Client: What chemical problem does this site on the Sutterellaceae CASTOR ACT domain-containing protein pose?

Consultant: A binder must cover an exposed strand and the neighboring helix, where greasy side chains lie among arginines and polar groups that are costly to bury without partners. Every structure and binding verdict here comes from computation, not experiment.

Client: The target sequence is: MTNALKIETFPYYFAIAKIRNPASINWKSPFVFVGKTDDELSLVALESEGPSDAYPVDRGYRMMRVAGTLDMSLTGILARISKVLADEEIPIFAVSTYNTDYILVKSHTFRNAIQALSRAGYLVSNEIS

The starting minibinder is: MKAKVQWLDDDIFSAFLEGEEIPVALGFFEGDKVRLYVIKLDKNGEPRVYENIIEIPGGEISDEELEEKIAEFIEEVMAIN

This is the structural model for those sequences.
């Protein structure tokens, strides 16, 4: 339960966009999330690093990360966090990686999101290197 | 006991006991008040959340004064049991 109790935040704004040209992706960024499907090429990136060919672009996101690495004893972490935020009617965009889950919310909901998670017993801090 | 604050946004902070790398509390400014959540694991490893409202007359406080005020409540919570 200890790793599931900690959420890291970042002092950055993110954008979610469709793009056409994968060559425009800045792979040097610390944050690049790419979703390629039969229907789209989607990018989640720092707002300042969005490619010029991106359309549509949904800006103004803040990001949270579940601290630690996922394992079988931590199943349902994303579901529990999502429910806390859904109960507050906060829309989310979630990305799971090999290591953990990332959750994006609109910046105007960020305070309410963190407060809801705190009331549910989650510890929140900026990422600590 | 001393506490240190880390600002997550203009009006949101997390708080650490001095020397600790894991926060113990979250604070939210609401005008001239701070709503503070202190989170403590019980003996079964389950989080327990203790809430307090701290008055900040005029809505302004130095980090040092804030850290002193929150440390008082954190100490109170840690003494439970």

What does L8F do, in the binder's first strand?

Consultant: Computed binding holds steady. L8 lies along the target's V124, S125 and N126. The ring also reaches T9 and F110, without evident benefit, so the starting sequence remains the working design.

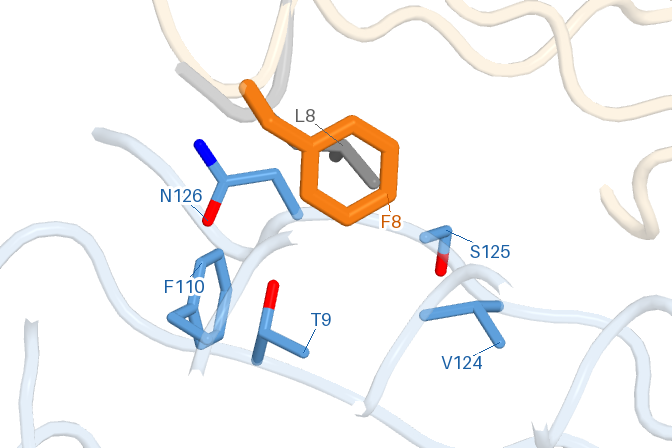
L8F beside target T9, F110 and V124 to N126, with the old side chain gray, the new one orange and target residues blue. Here and below, any dashes link polar atoms that lie close in one sampled model; only those that persist from model to model count as bonds in the text.

Client: And R35Y, Y37F and I39M together, in the fourth strand?

Consultant: Computed binding goes down sharply. Position 35 loses its faint touch on target Q115, while M39 adds contact with target A4. F37 still rests against the helix but lacks the hydroxyl that hydrogen-bonded to Q115. That may matter, though this mutant cannot single out a cause.

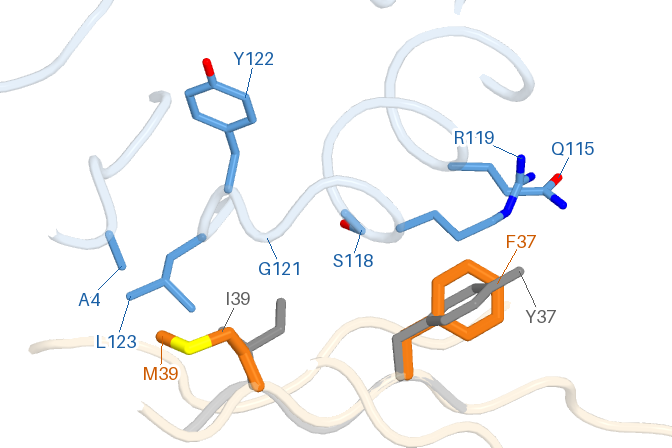
Y37F and I39M near target A4, Q115, S118, R119 and L123.

Client: What about P23L, in a binder loop?

Consultant: It brings a large drop in computed binding. Proline nestles against target L123 and S125, whereas leucine finds no lasting contact, and binder Q6 loses its hydrogen bond to target N126. Proline's rigidity probably helps position the loop.

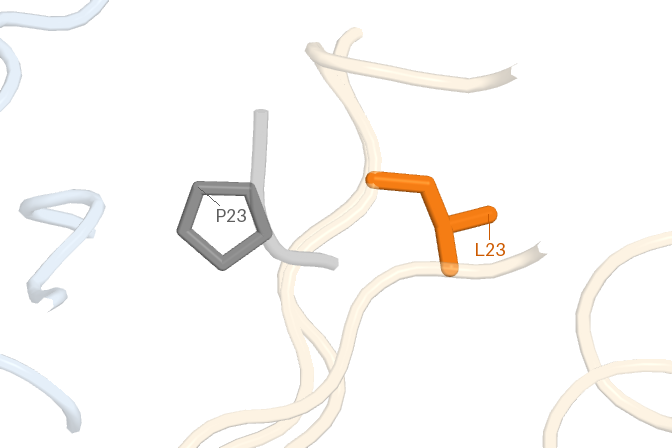
P23L, with the old binder overlaid on the new pose and no target residue close enough to draw.

Client: How does L26N fare, in the third strand?

Consultant: Computed binding goes up, and this mutant becomes the working design. Leucine merely leans on target S118 and V124. Asparagine keeps touching V124 while hydrogen-bonding to its backbone and to S118. A similarly sized amide seems to satisfy polar groups that leucine only covers.

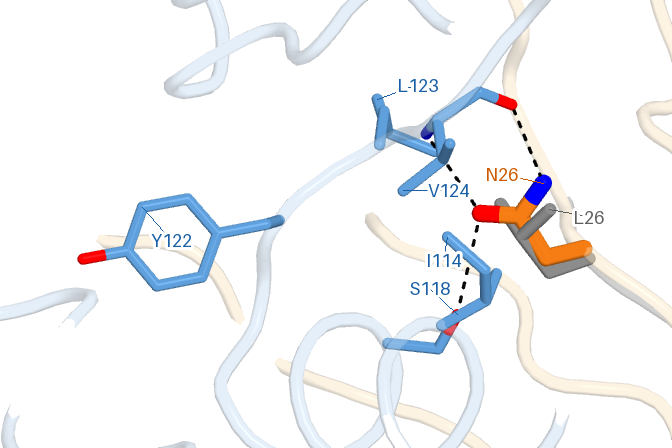
L26N among target I114, S118, L123 and V124.

Client: Suppose we add F29M, Y37R and I39V, across the third and fourth strands?

Consultant: Up goes computed binding, so all three join the working design. M29 preserves the backbone hydrogen bond to target R111, and V39 still meets target G121 and L123. Where tyrosine hydrogen-bonded to target Q115, R37 bonds to Q115, its backbone and S118, despite the like charge of nearby R119. Binder N26 gives up its own bond to S118. Arginine's hydrogen bonding may help, but the credit belongs to the group.

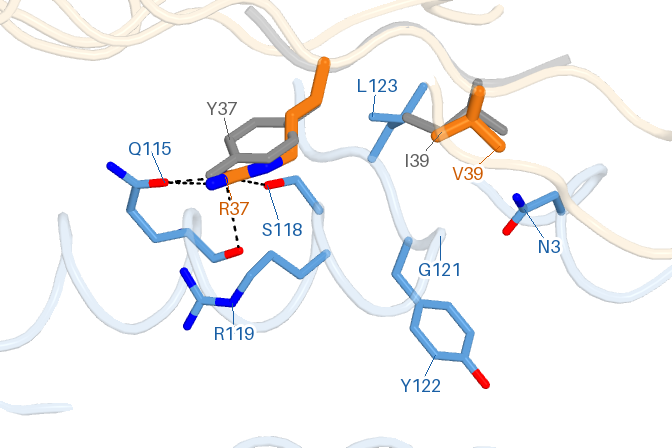
Y37R and I39V facing target Q115, S118, R119, G121 and L123.

Client: What happens with F28L, in the third strand?

Consultant: Computed binding goes down steeply. F28 covers I114 and Q115 on the target helix, but the mutant cannot be placed reliably, so its contacts are unknown. Presumably leucine cannot replace the ring's broad surface.

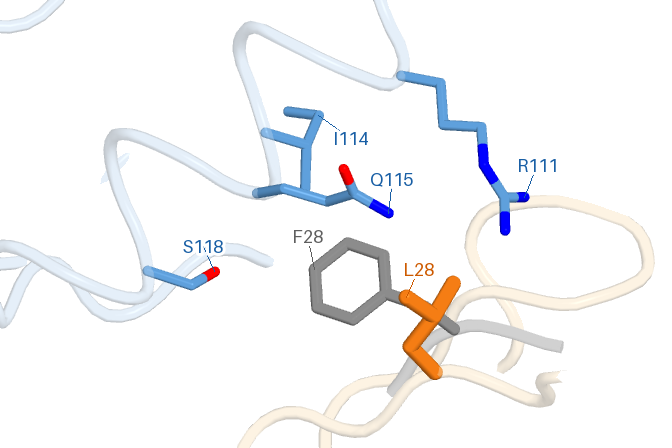
F28L near target R111, I114, Q115 and S118.

Client: And I12W, in the second strand?

Consultant: Computed binding goes down. Isoleucine fits against target F110, R111 and I114. Tryptophan touches I114 and V124 instead, and binder W7 loses its backbone hydrogen bond to target N126. The bulky ring may push the strands apart.

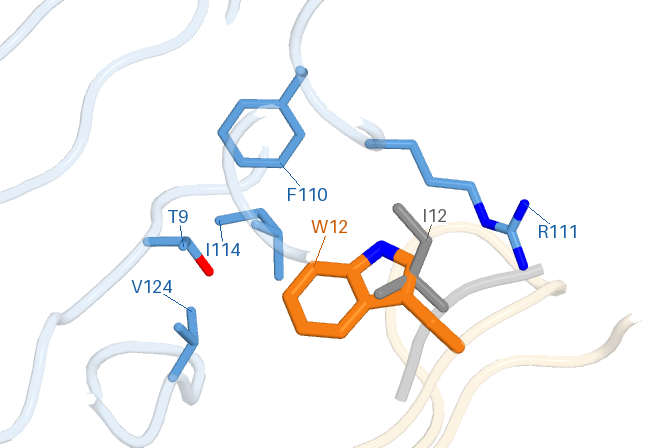
I12W among target F110, R111, I114 and V124.

Client: What if N26V comes with the reversions R37Y and V39I?

Consultant: That combination sends computed binding down. Valine's side chain cannot make asparagine's hydrogen bond to the target's V124 backbone, and Y37 bonds to target Q115 but not S118. I39 has the same neighbors as V39. Lost polar pairing is a plausible cause, though no single mutation can be blamed.

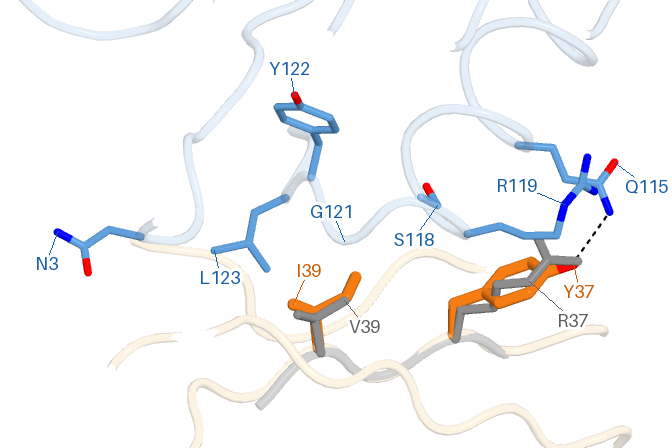
R37Y and V39I beside target Q115, S118, R119, G121 and L123.

Client: How about L8F with N26T and M29F?

Consultant: Computed binding goes down with these. F8 again reaches target T9 and F110, and F29 retains the backbone bond to target R111. T26 touches target S118 but loses the hydrogen bond to V124. Since L8F was neutral earlier, I suspect the shorter threonine, without proof.

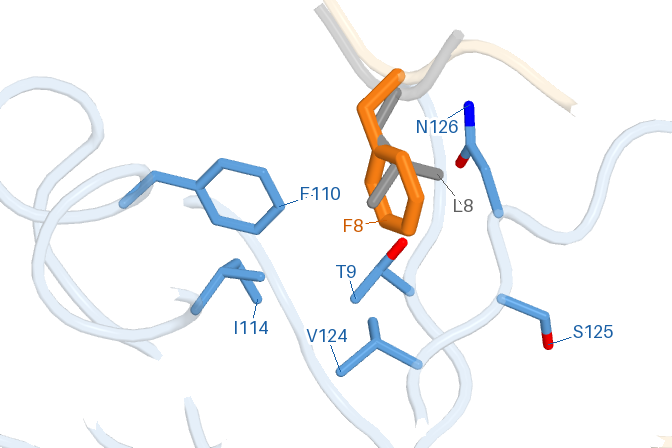
L8F alongside target T9, F110 and V124 to N126.

Client: What do L8Y, P23D and A25F do?

Consultant: They take computed binding far down, leaving no trustworthy arrangement to inspect. Beforehand, L8 lines the target strand, P23 meets target K6, L123 and S125, and A25, in the third strand, just grazes L123. Losing proline would fit the P23L result, but either new ring could contribute.

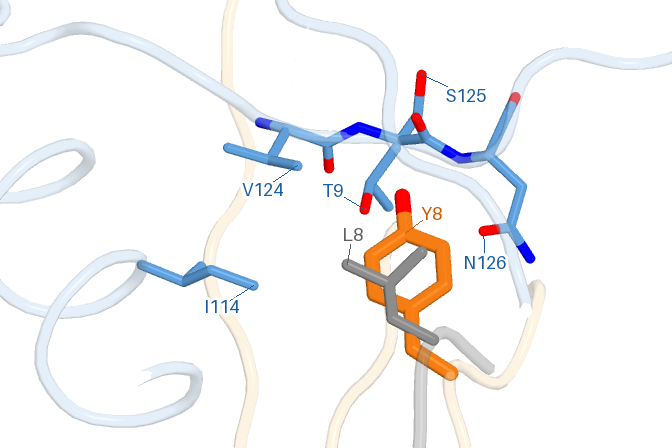
L8Y near target T9 and V124 to N126, with the mutant overlaid on the earlier design's pose.

Client: And D11Y in a loop, F16H in the second strand and P47S in the fifth?

Consultant: Computed binding goes down. D11 forms a salt bridge and a backbone hydrogen bond with target R111, whereas tyrosine only rests against it. Binder D9 also loses its salt bridge to target R62. H16 brushes target S125 more lightly than phenylalanine, and S47 gains only faint contacts. The lost charge pairs are the likeliest explanation, though untested separately.

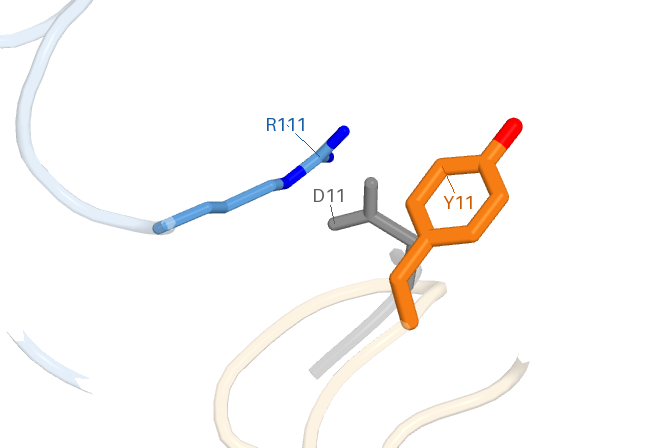
D11Y next to target R111.

Client: What comes of N26F with the fourth-strand mutations R35N and L41Y?

Consultant: Computed binding goes down heavily, and the modelled complex is too uncertain to read. In the working design, R35 skims target Q115 and L41 touches target N3. F26 cannot supply asparagine's side-chain hydrogen bond and may crowd the site, but the other mutations cloud that inference.

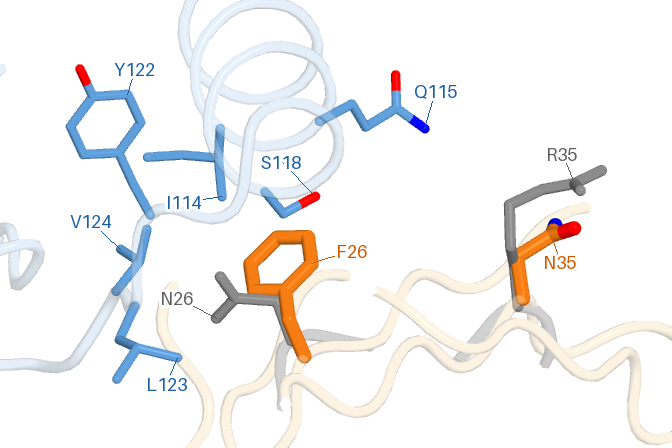
N26F and R35N near target Q115, S118, L123 and V124.

Client: What about N26Y alone?

Consultant: Computed binding goes a long way down. Tyrosine keeps a hydrogen bond to the target's V124 backbone, adds one to that of Y122, and touches S118 and L123, so its own contacts don't explain the loss. Binder L8, S14 and P23 each lose contact with a target residue, suggesting that the ring disturbs the wider fit.

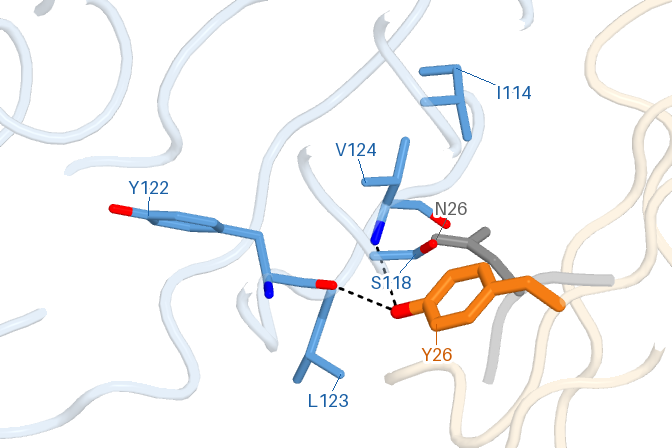
N26Y amid target S118, Y122, L123 and V124.

Client: And Q6M, in the first strand?

Consultant: Computed binding is essentially unchanged, and glutamine stays. Methionine still lies against target N126 but gives up the hydrogen bond to its backbone, so that bond appears dispensable.

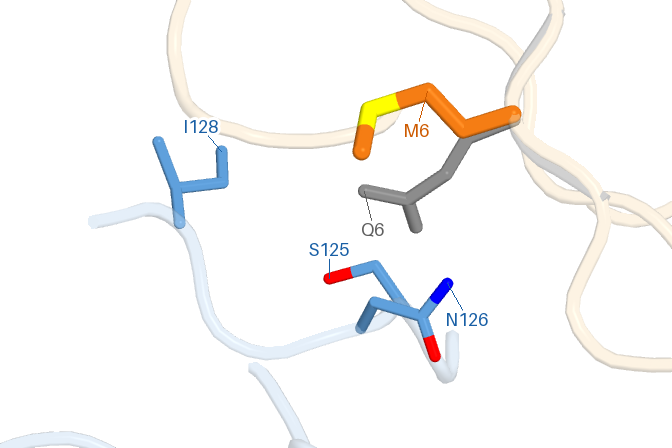
Q6M beside target S125, N126 and I128.

Client: How does V39L turn out?

Consultant: Computed binding goes down. Both residues touch target G121 and L123, so the contacts offer no explanation. Valine's compact shape and preference for strands may suit this position better.

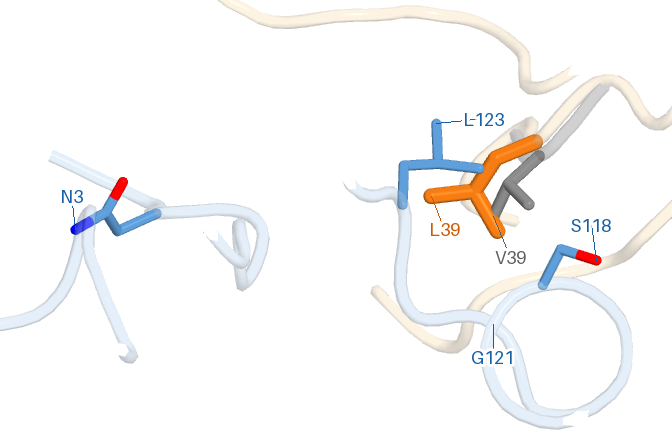
V39L near target N3, S118, G121 and L123.

Client: What does N26G do?

Consultant: The drop in computed binding is large, and no dependable placement emerges. Glycine removes the side chain that touches target L123 and bonds to the V124 backbone. It may also loosen the binder's strand.

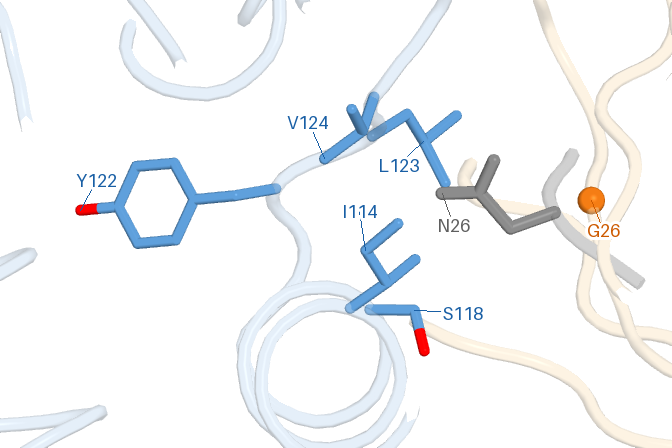
N26G near target S118, L123 and V124, with the mutant overlaid on the earlier design's pose.

Client: And F16G?

Consultant: Computed binding stays about level, so the working design is retained. The ring's contact with target S125 disappears, suggesting that it contributes little, although small gains elsewhere could compensate.

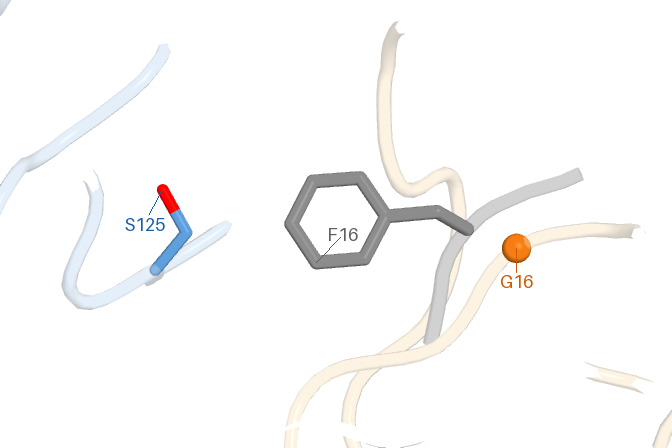
F16G beside target S125.

Client: Which design comes out best overall?

Consultant: The one carrying L26N, F29M, Y37R and I39V. Its computed binding is far above the start's, and its interface is predicted with confidence.

Its sequence is: MKAKVQWLDDDIFSAFLEGEEIPVANGFMEGDKVRLRVVKLDKNGEPRVYENIIEIPGGEISDEELEEKIAEFIEEVMAIN

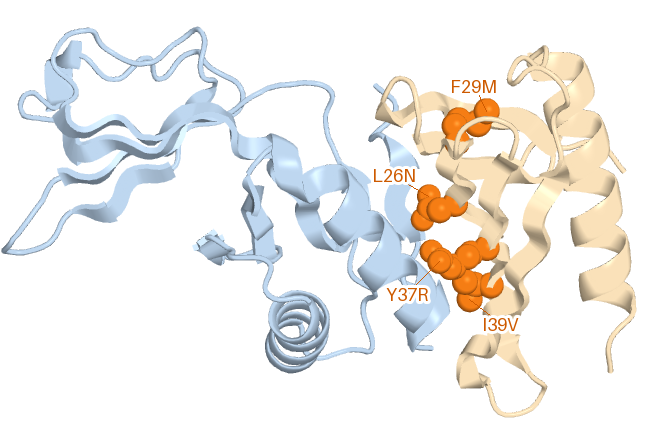
The final complex, with the target pale blue, the binder pale orange and side chains that differ from the start as orange spheres.

Client: So what does this target want from a binder?

Consultant: The predictions favor closely fitted side chains, with polar groups where the target offers partners. At binder position 26, that means asparagine, reaching the target's V124 backbone. Against the target helix, they favor aromatic F28 and compact, greasy I12, with P23 and V39 beside target L123.

The best design also sets R37 against target Q115 and S118, and pairs acidic D9 and D11 with target R62 and R111, although none of these is tested alone. Backbone hydrogen bonds from binder W7 and M29 hold target N126 and R111. Binder positions 6, 8 and 16 tolerate the single mutations tried.

The predictions argue against glycine or a large ring at 26, tryptophan at 12, and leucine at 23, 28 or 39. Extra contact alone is no reason to expect stronger computed binding.